The surface this binder covers is a helical face of a RelE/ParE family toxin, from a type II toxin-antitoxin system of Enterobacterales. Its helices present a few hydrophobic side chains among many acidic and basic ones. The binder is a nanobody (VHH) of 120 residues.

Target sequence: MASKVLWADKALSDRETIFESNDKVSGLSYAKSEDAKIKRAVSTIKRNNKVGRNDLDERGYVYVLPKRYKILYRLTEDHIFIERVFY

Starting nanobody sequence: QVQLQESGGGLVQPGGSLRLSCAASGFDFSPRDMYWVRQAPEKGLEWVSTIIAIVGIAYYKDSVKGRFTVSRDNAKNTLYLQMNSLKPEDAAQYYCAAEDDDNPGEPGYRGQGTQVTVSS

Here is the predicted structure of the unmutated complex.
Amino acid sequence: MASKVLWADKALSDRETIFESNDKVSGLSYAKSEDAKIKRAVSTIKRNNKVGRNDLDERGYVYVLPKRYKILYRLTEDHIFIERVFY
Amino acid sequence: QVQLQESGGGLVQPGGSLRLSCAASGFDFSPRDMYWVRQAPEKGLEWVSTIIAIVGIAYYKDSVKGRFTVSRDNAKNTLYLQMNSLKPEDAAQYYCAAEDDDNPGEPGYRGQGTQVTVSS
């Protein structure tokens, strides 16, 4: 089971954009809470690599947080690669 | 593997200042949220500050807000804590910590710590 998480530059940019939007609309405390939800979802993926739907290709998965975020990730031998975070 | 080394502690009078450093190695520092925590002899481990890597925003325990400033230099893999207007209650062993991958929002791996003593 892969145990090391890597974030693509685009996924980090996605998180930054989401954070800034949430901060602007609802303040820093809300933005922190929402970013923590994204990171907790990645922790769930780390514990259960195939928790998402295998909708893309044989190694590509989408983990859906209800009414909020979708996390696109891929599995390699030793890594979970977080490609995108969608609102 | 995560390696963290704190330095810069010492003895200072009330109202004085110290700057702590934390040298990081063995992991990708730039995207990692980092923490300062402290432990006094009569107390458990106490959160002091967090710096959120993705946006560079820092936040602090209320009792140190306005007196302490956390910063980081990603080119040097180093975290800093500038402590001003030090009080006797700030005396503690200070640790830097990298966020725990398994428990986001929580400090995980710690260094050995550096001692801050405040006395007249």

Residues are numbered sequentially along each chain, not by an antibody scheme. All structures and effects on binding are computed, not measured. Each design makes one substitution in the parent, meaning the best design so far, and is ranked against it.

Consider D102Y, in CDR3, where the binder's aspartate forms a salt bridge with target K46 and a backbone hydrogen bond to target S43. Does it raise, lower, or preserve predicted binding?

It roughly preserves it, and the parent stays. The tyrosine lies against target K46 and R47, binder D101 takes up a backbone hydrogen bond to target S43, and contacts shift around binder I54 and P104. These changes may offset the lost salt bridge.

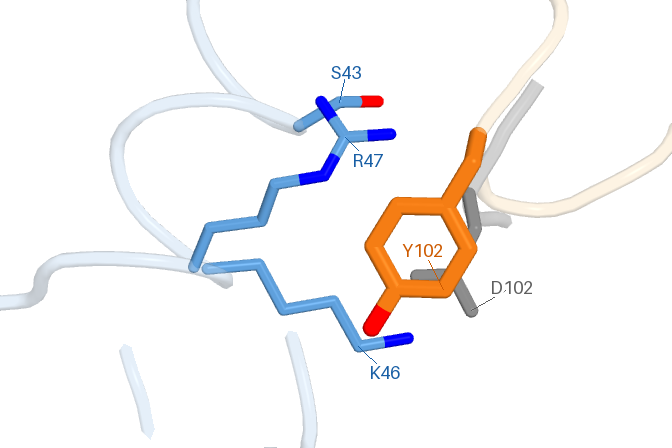
D102Y, with the old side chain in gray, the new one in orange, and target S43, K46 and R47 in blue. In every panel, a dashed line is a polar contact in that particular model; a bond that most other predictions lack is treated as absent in the text.

Binder G105, also in CDR3, has no steady contact with the target. Does G105D give better predicted affinity than the parent has?

No, predicted affinity is about equal, and the substitution is not kept. The aspartate forms salt bridges with target K32 and K39. Their benefit may be cancelled by the cost of stripping water from the charges or of giving up glycine's backbone freedom.

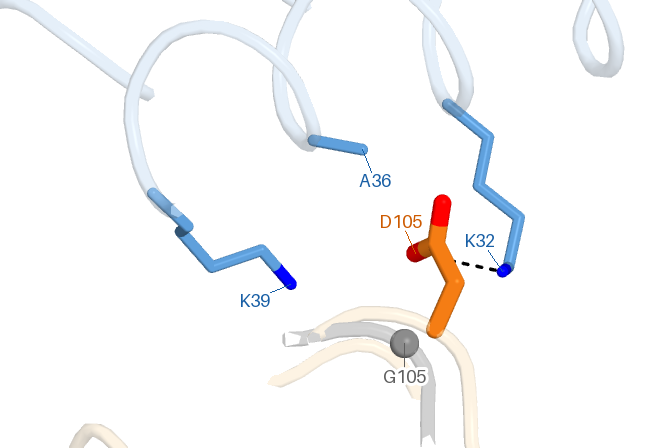
G105D beside target K32, A36 and K39.

In CDR2, binder V55 rests against target F19. What happens to predicted binding if we go with V55R?

It gets weaker. The variant cannot be placed reliably on the target, so the arginine's contacts are unknown. A long, charged side chain is probably a poor replacement for a compact hydrophobic one beside an aromatic ring.

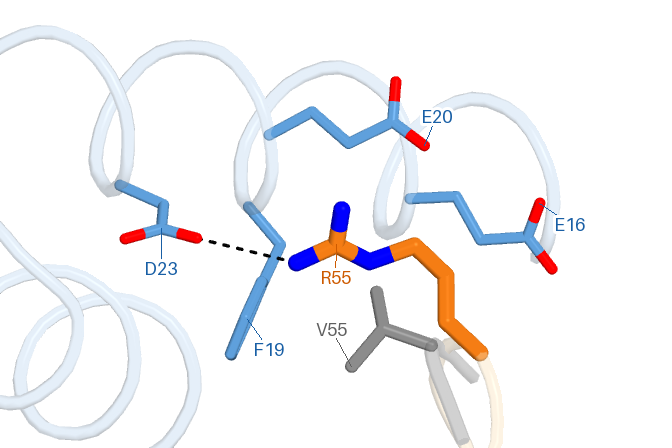
V55R with target E16, F19, E20 and D23.

Binder E99, in CDR3, lies against target K39 and forms a salt bridge with it. How does predicted binding shift, if at all, with E99Y?

It shifts sharply downward, and no dependable model of the complex emerges. Tyrosine removes the negative charge that pairs with the lysine and adds a bulky ring. Either change could be responsible.

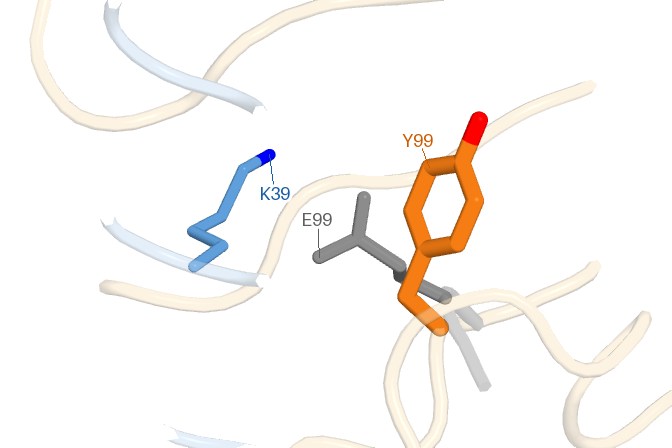
E99Y laid onto the parent's pose, with target K39.

Consider I54W, in CDR2, where the binder's isoleucine nestles against target L12, R15 and E16. Does it raise, lower, or preserve predicted binding?

It lowers it greatly, leaving the binder's position uncertain. Tryptophan is hydrophobic too, but its broad, rigid rings may not fit where isoleucine meets the leucine and the carbon stems of the two charged residues.

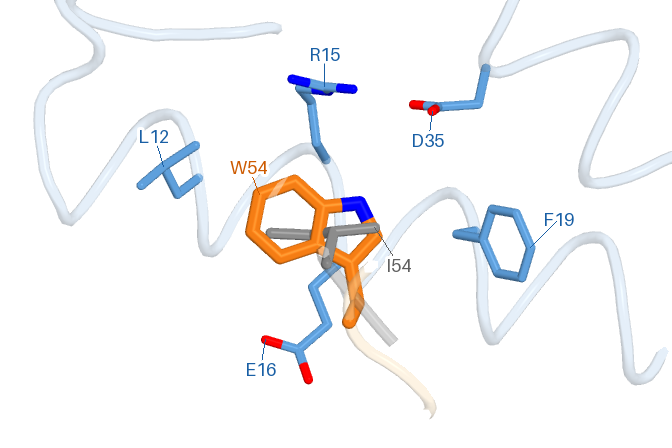
I54W among target L12, R15, E16, F19 and D35.

I54E puts an acid in place of the same binder isoleucine, next to target L12, R15 and E16. Does it give better predicted affinity than the parent has?

No, predicted affinity is poorer, and the new contacts cannot be assigned. Glutamate could in principle pair with target R15, but target E16 is also close and would repel it. The loss of a well-fitted hydrophobic side chain is a likely cause.

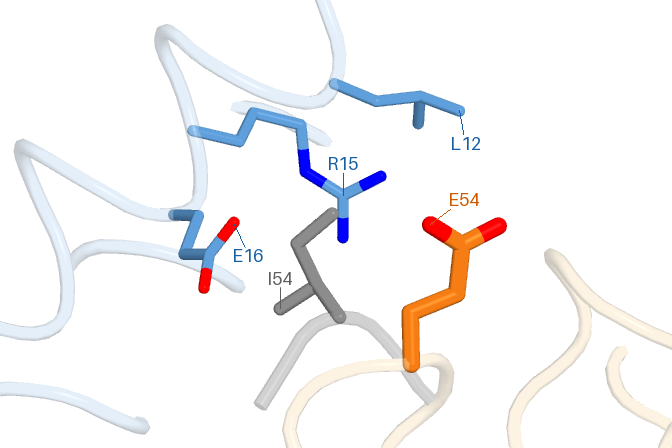
I54E laid onto the parent's pose, with target L12, R15 and E16.

Binder I52, in CDR2, sits against target F19 and K32. What happens to predicted binding with I52Y?

It gets much weaker, and the modelling settles on no clear arrangement. The branched isoleucine probably fits closely between the phenyl ring and the lysine's carbon chain, in a way that a longer, flat tyrosine cannot copy.

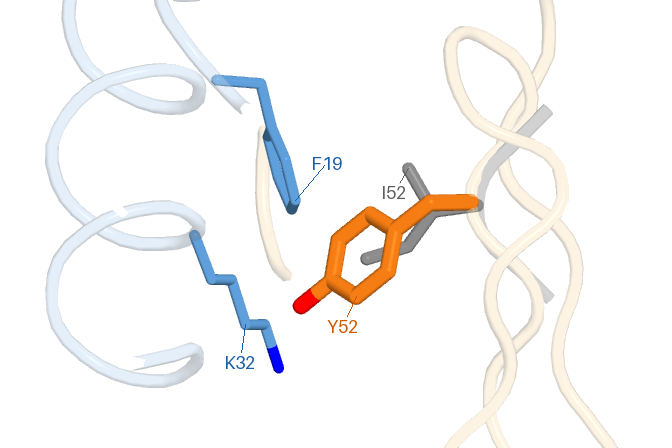
I52Y beside target F19 and K32.

E99W replaces the binder's CDR3 glutamate that pairs with target K39. Can you tell how predicted binding shifts, if at all?

It shifts far downward, with no trustworthy placement of the binder. Tryptophan and tyrosine fare alike here, which suggests that the salt bridge matters. Both are large as well as uncharged, however, so the effects of size and charge cannot be separated.

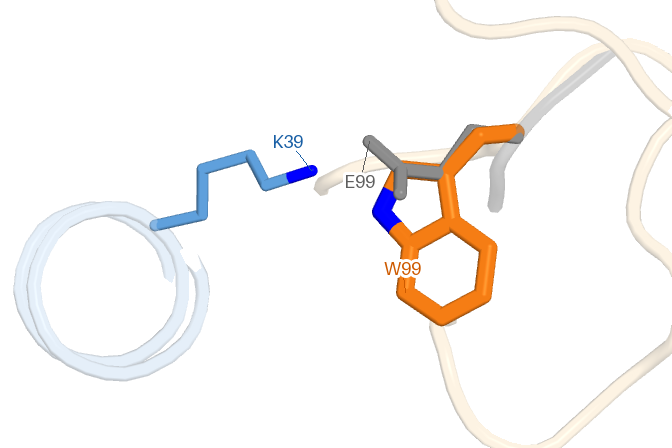
E99W laid onto the parent's pose, with target K39.

Consider Y35E, at a binder CDR1 tyrosine that makes no lasting contact with the target. Does it raise, lower, or preserve predicted binding?

It raises it, and this design becomes the parent. The glutamate forms a salt bridge with target K32, the likely source of the gain. Elsewhere, binder I52 gains contact with target L28 and binder I54 with target F19, while binder I57 leaves target L28 and binder Y59 leaves target K32. Binder D33 also comes close to the like charge of target D35.

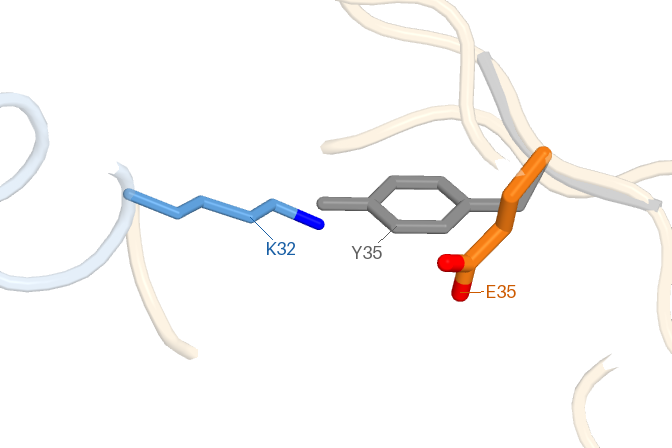
Y35E with target K32, the old binder laid onto the new pose.

In this parent, binder P104 in CDR3 lies against target A36, K39 and R40, with a backbone hydrogen bond to that arginine. Does P104A give better predicted affinity?

No, predicted affinity is poorer. Alanine only grazes target R40, and a new salt bridge between binder E99 and target K32 does not make up the difference. Proline's ring probably supplies contact surface while holding the loop in shape.

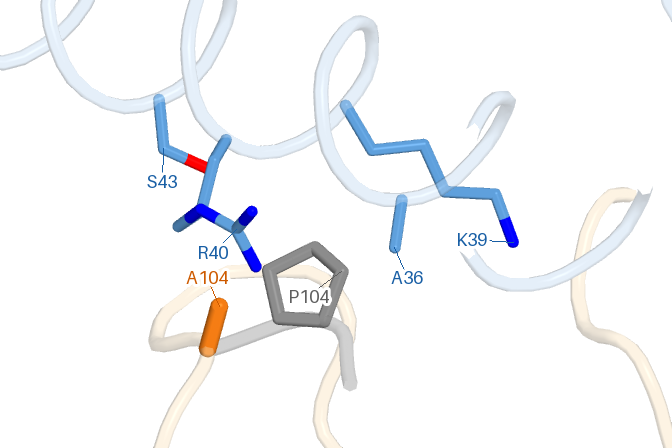
P104A with target A36, K39, R40 and S43.

Binder I52 now touches target F19, L28 and K32. What happens to predicted binding if we go with I52M?

It gets much weaker, and the complex is too uncertain to read contacts from. Methionine is hydrophobic and similar in volume to isoleucine, but unbranched and more flexible. The result suggests that this site depends on shape as well as hydrophobicity.

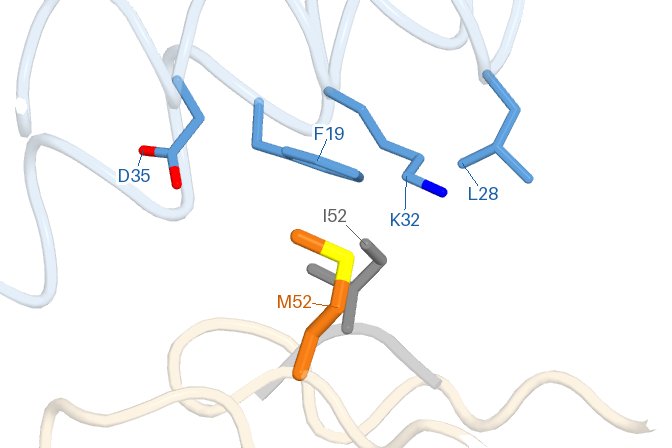
I52M among target F19, L28, K32 and D35.

P104F puts an aromatic ring where the binder's proline meets target A36, K39 and R40. How does predicted binding shift, if at all?

It shifts steeply downward, and the binder has no well-defined position. Phenylalanine, like alanine, gives up proline's backbone constraint, and it may also crowd the helix. Neither the smaller nor the larger side chain matches proline.

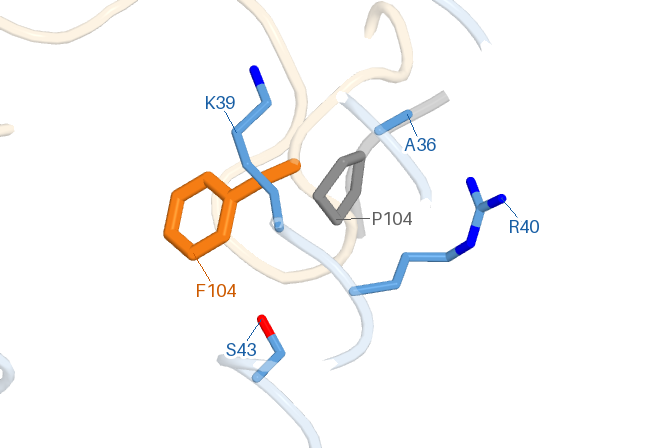
P104F laid onto the parent's pose, with target A36, K39, R40 and S43.

Consider V55G, at the binder's CDR2 valine, which in this parent touches target E16 and F19. Does it raise, lower, or preserve predicted binding?

It lowers it by a wide margin, and no reliable contacts can be described. Glycine removes the side chain and may loosen the loop. Together with V55R, this points to a need for compact hydrophobic contact with target F19.

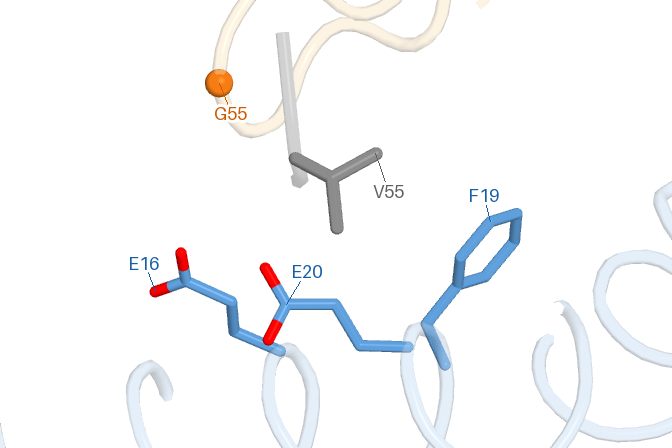
V55G laid onto the parent's pose, with target E16, F19 and E20.

With Y35E in place, binder I52 contacts target L28 as well as F19 and K32. Does I52Y give better predicted affinity than this parent has?

No, predicted affinity is far poorer, and the binding arrangement is unresolved. The added salt bridge to target K32 apparently does nothing to make room for a tyrosine.

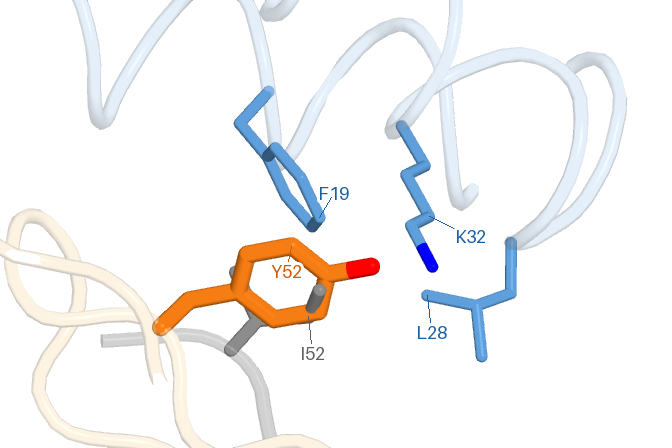
I52Y beside target F19, L28 and K32.

Binder I54 now lies among target L12, R15, E16 and F19. What happens to predicted binding with I54Y?

It gets much weaker, with no convincing fit to the target. Tyrosine, tryptophan and glutamate all fall short at this position, which suggests that it suits an aliphatic side chain of moderate size.

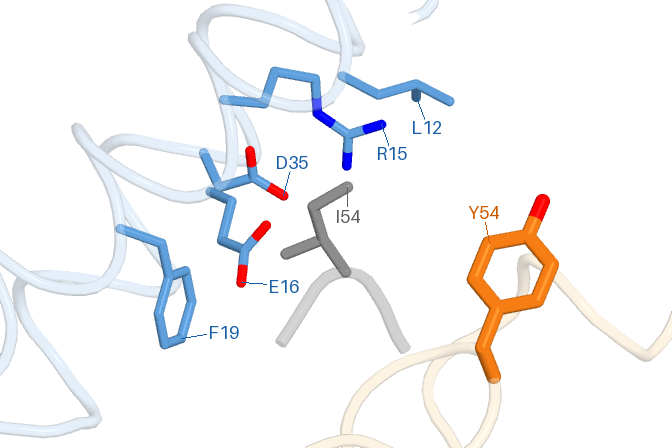
I54Y laid onto the parent's pose, with target L12, R15, E16, F19 and D35.

Binder I57, in CDR2, has no steady target contact in this parent. Can you tell how predicted binding shifts, if at all, with I57R?

It shifts upward, and I57R joins Y35E in the new parent. The arginine forms salt bridges with target E20 and D23. These acids lie about one helical turn apart, and arginine's long reach and broad charged tip probably let it engage both.

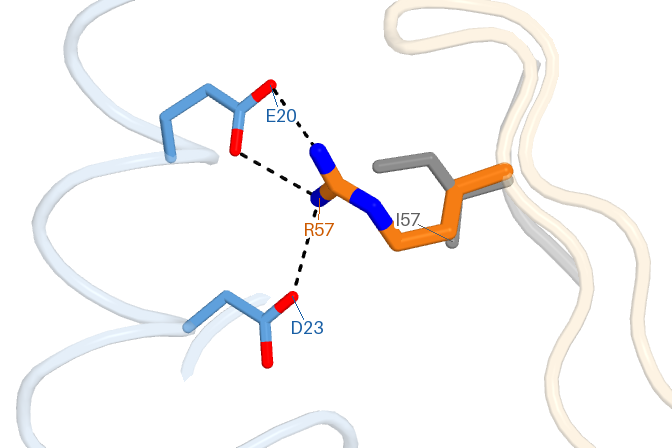
I57R with target E20 and D23.

Consider I52Y in the Y35E/I57R parent, replacing the binder isoleucine that sits against target F19, L28 and K32. Does it raise, lower, or preserve predicted binding?

It lowers it severely, and the binder's placement is again in doubt. The same result in three different parents suggests a local misfit that salt bridges elsewhere do not compensate for.

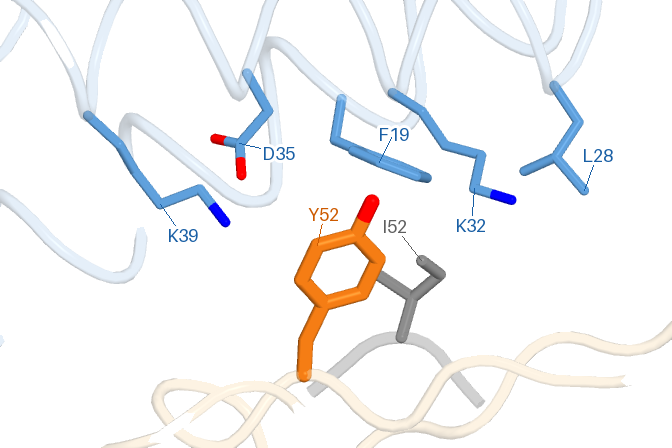
I52Y among target F19, L28, K32, D35 and K39.

Binder P107, in CDR3, makes no consistent contact with the target. Does P107M give better predicted affinity than the parent has?

Yes, predicted affinity is better, and the substitution is kept. The methionine only brushes target K32, so the contacts do not explain the gain. Removing the proline may let the loop settle differently.

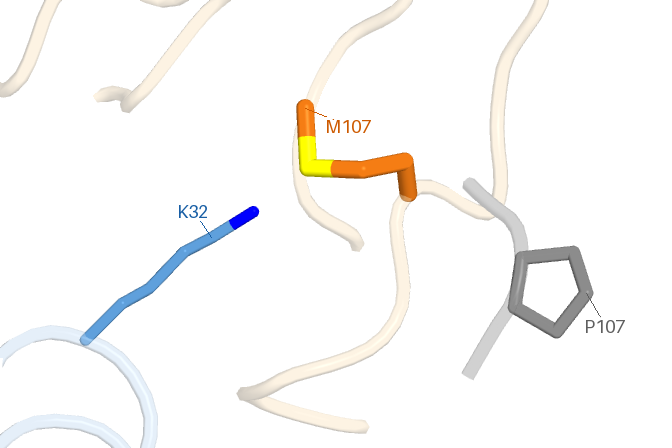
P107M beside target K32.

The best design in the series is Y35E/I57R/P107M. Its predicted binding ranks far above that of the start, and its interface is modelled with moderate confidence.

Final nanobody sequence: QVQLQESGGGLVQPGGSLRLSCAASGFDFSPRDMEWVRQAPEKGLEWVSTIIAIVGRAYYKDSVKGRFTVSRDNAKNTLYLQMNSLKPEDAAQYYCAAEDDDNPGEMGYRGQGTQVTVSS

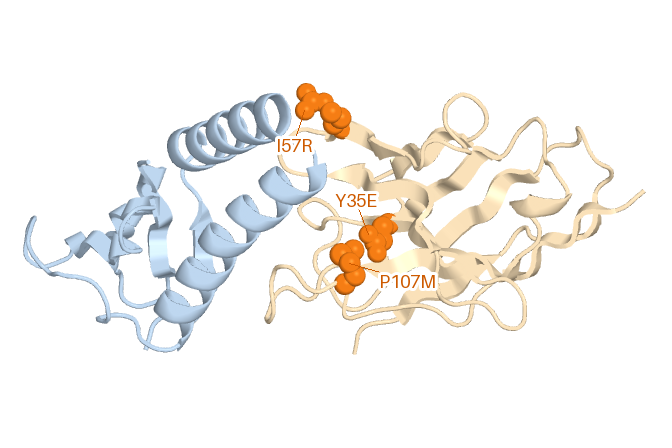
The whole final complex, with the target in pale blue, the binder in pale orange, and the Y35E/I57R/P107M side chains as orange spheres.

Against this target, the predictions favor a closely fitted hydrophobic core in CDR2. Binder I52, I54 and V55 surround target F19 and extend to target L12, L28 and neighboring charged residues. All three positions do best with their branched aliphatic side chains. In CDR3, the predictions favor proline at binder position 104, against target A36, K39 and R40.

Around this core they favor complementary charges: arginine at binder position 57 for target E20 and D23, and glutamate at binder position 99 for target K39, which also pairs with the untested binder D33. Glutamate is favored at binder position 35 too, although its salt bridge with target K32 is not among the final model's steady contacts, and so is methionine at 107, for unclear reasons. Not every salt bridge counts, since adding them through G105D or losing one through D102Y leaves predicted binding about the same.

In the binder, the predictions argue against aromatic rings at 52, 54, 99 and 104, methionine at 52, glutamate at 54, arginine at 55, and trimming V55 to glycine or P104 to alanine. They favor keeping the shape of the core and placing opposite charges within reach of the target's charged residues nearby.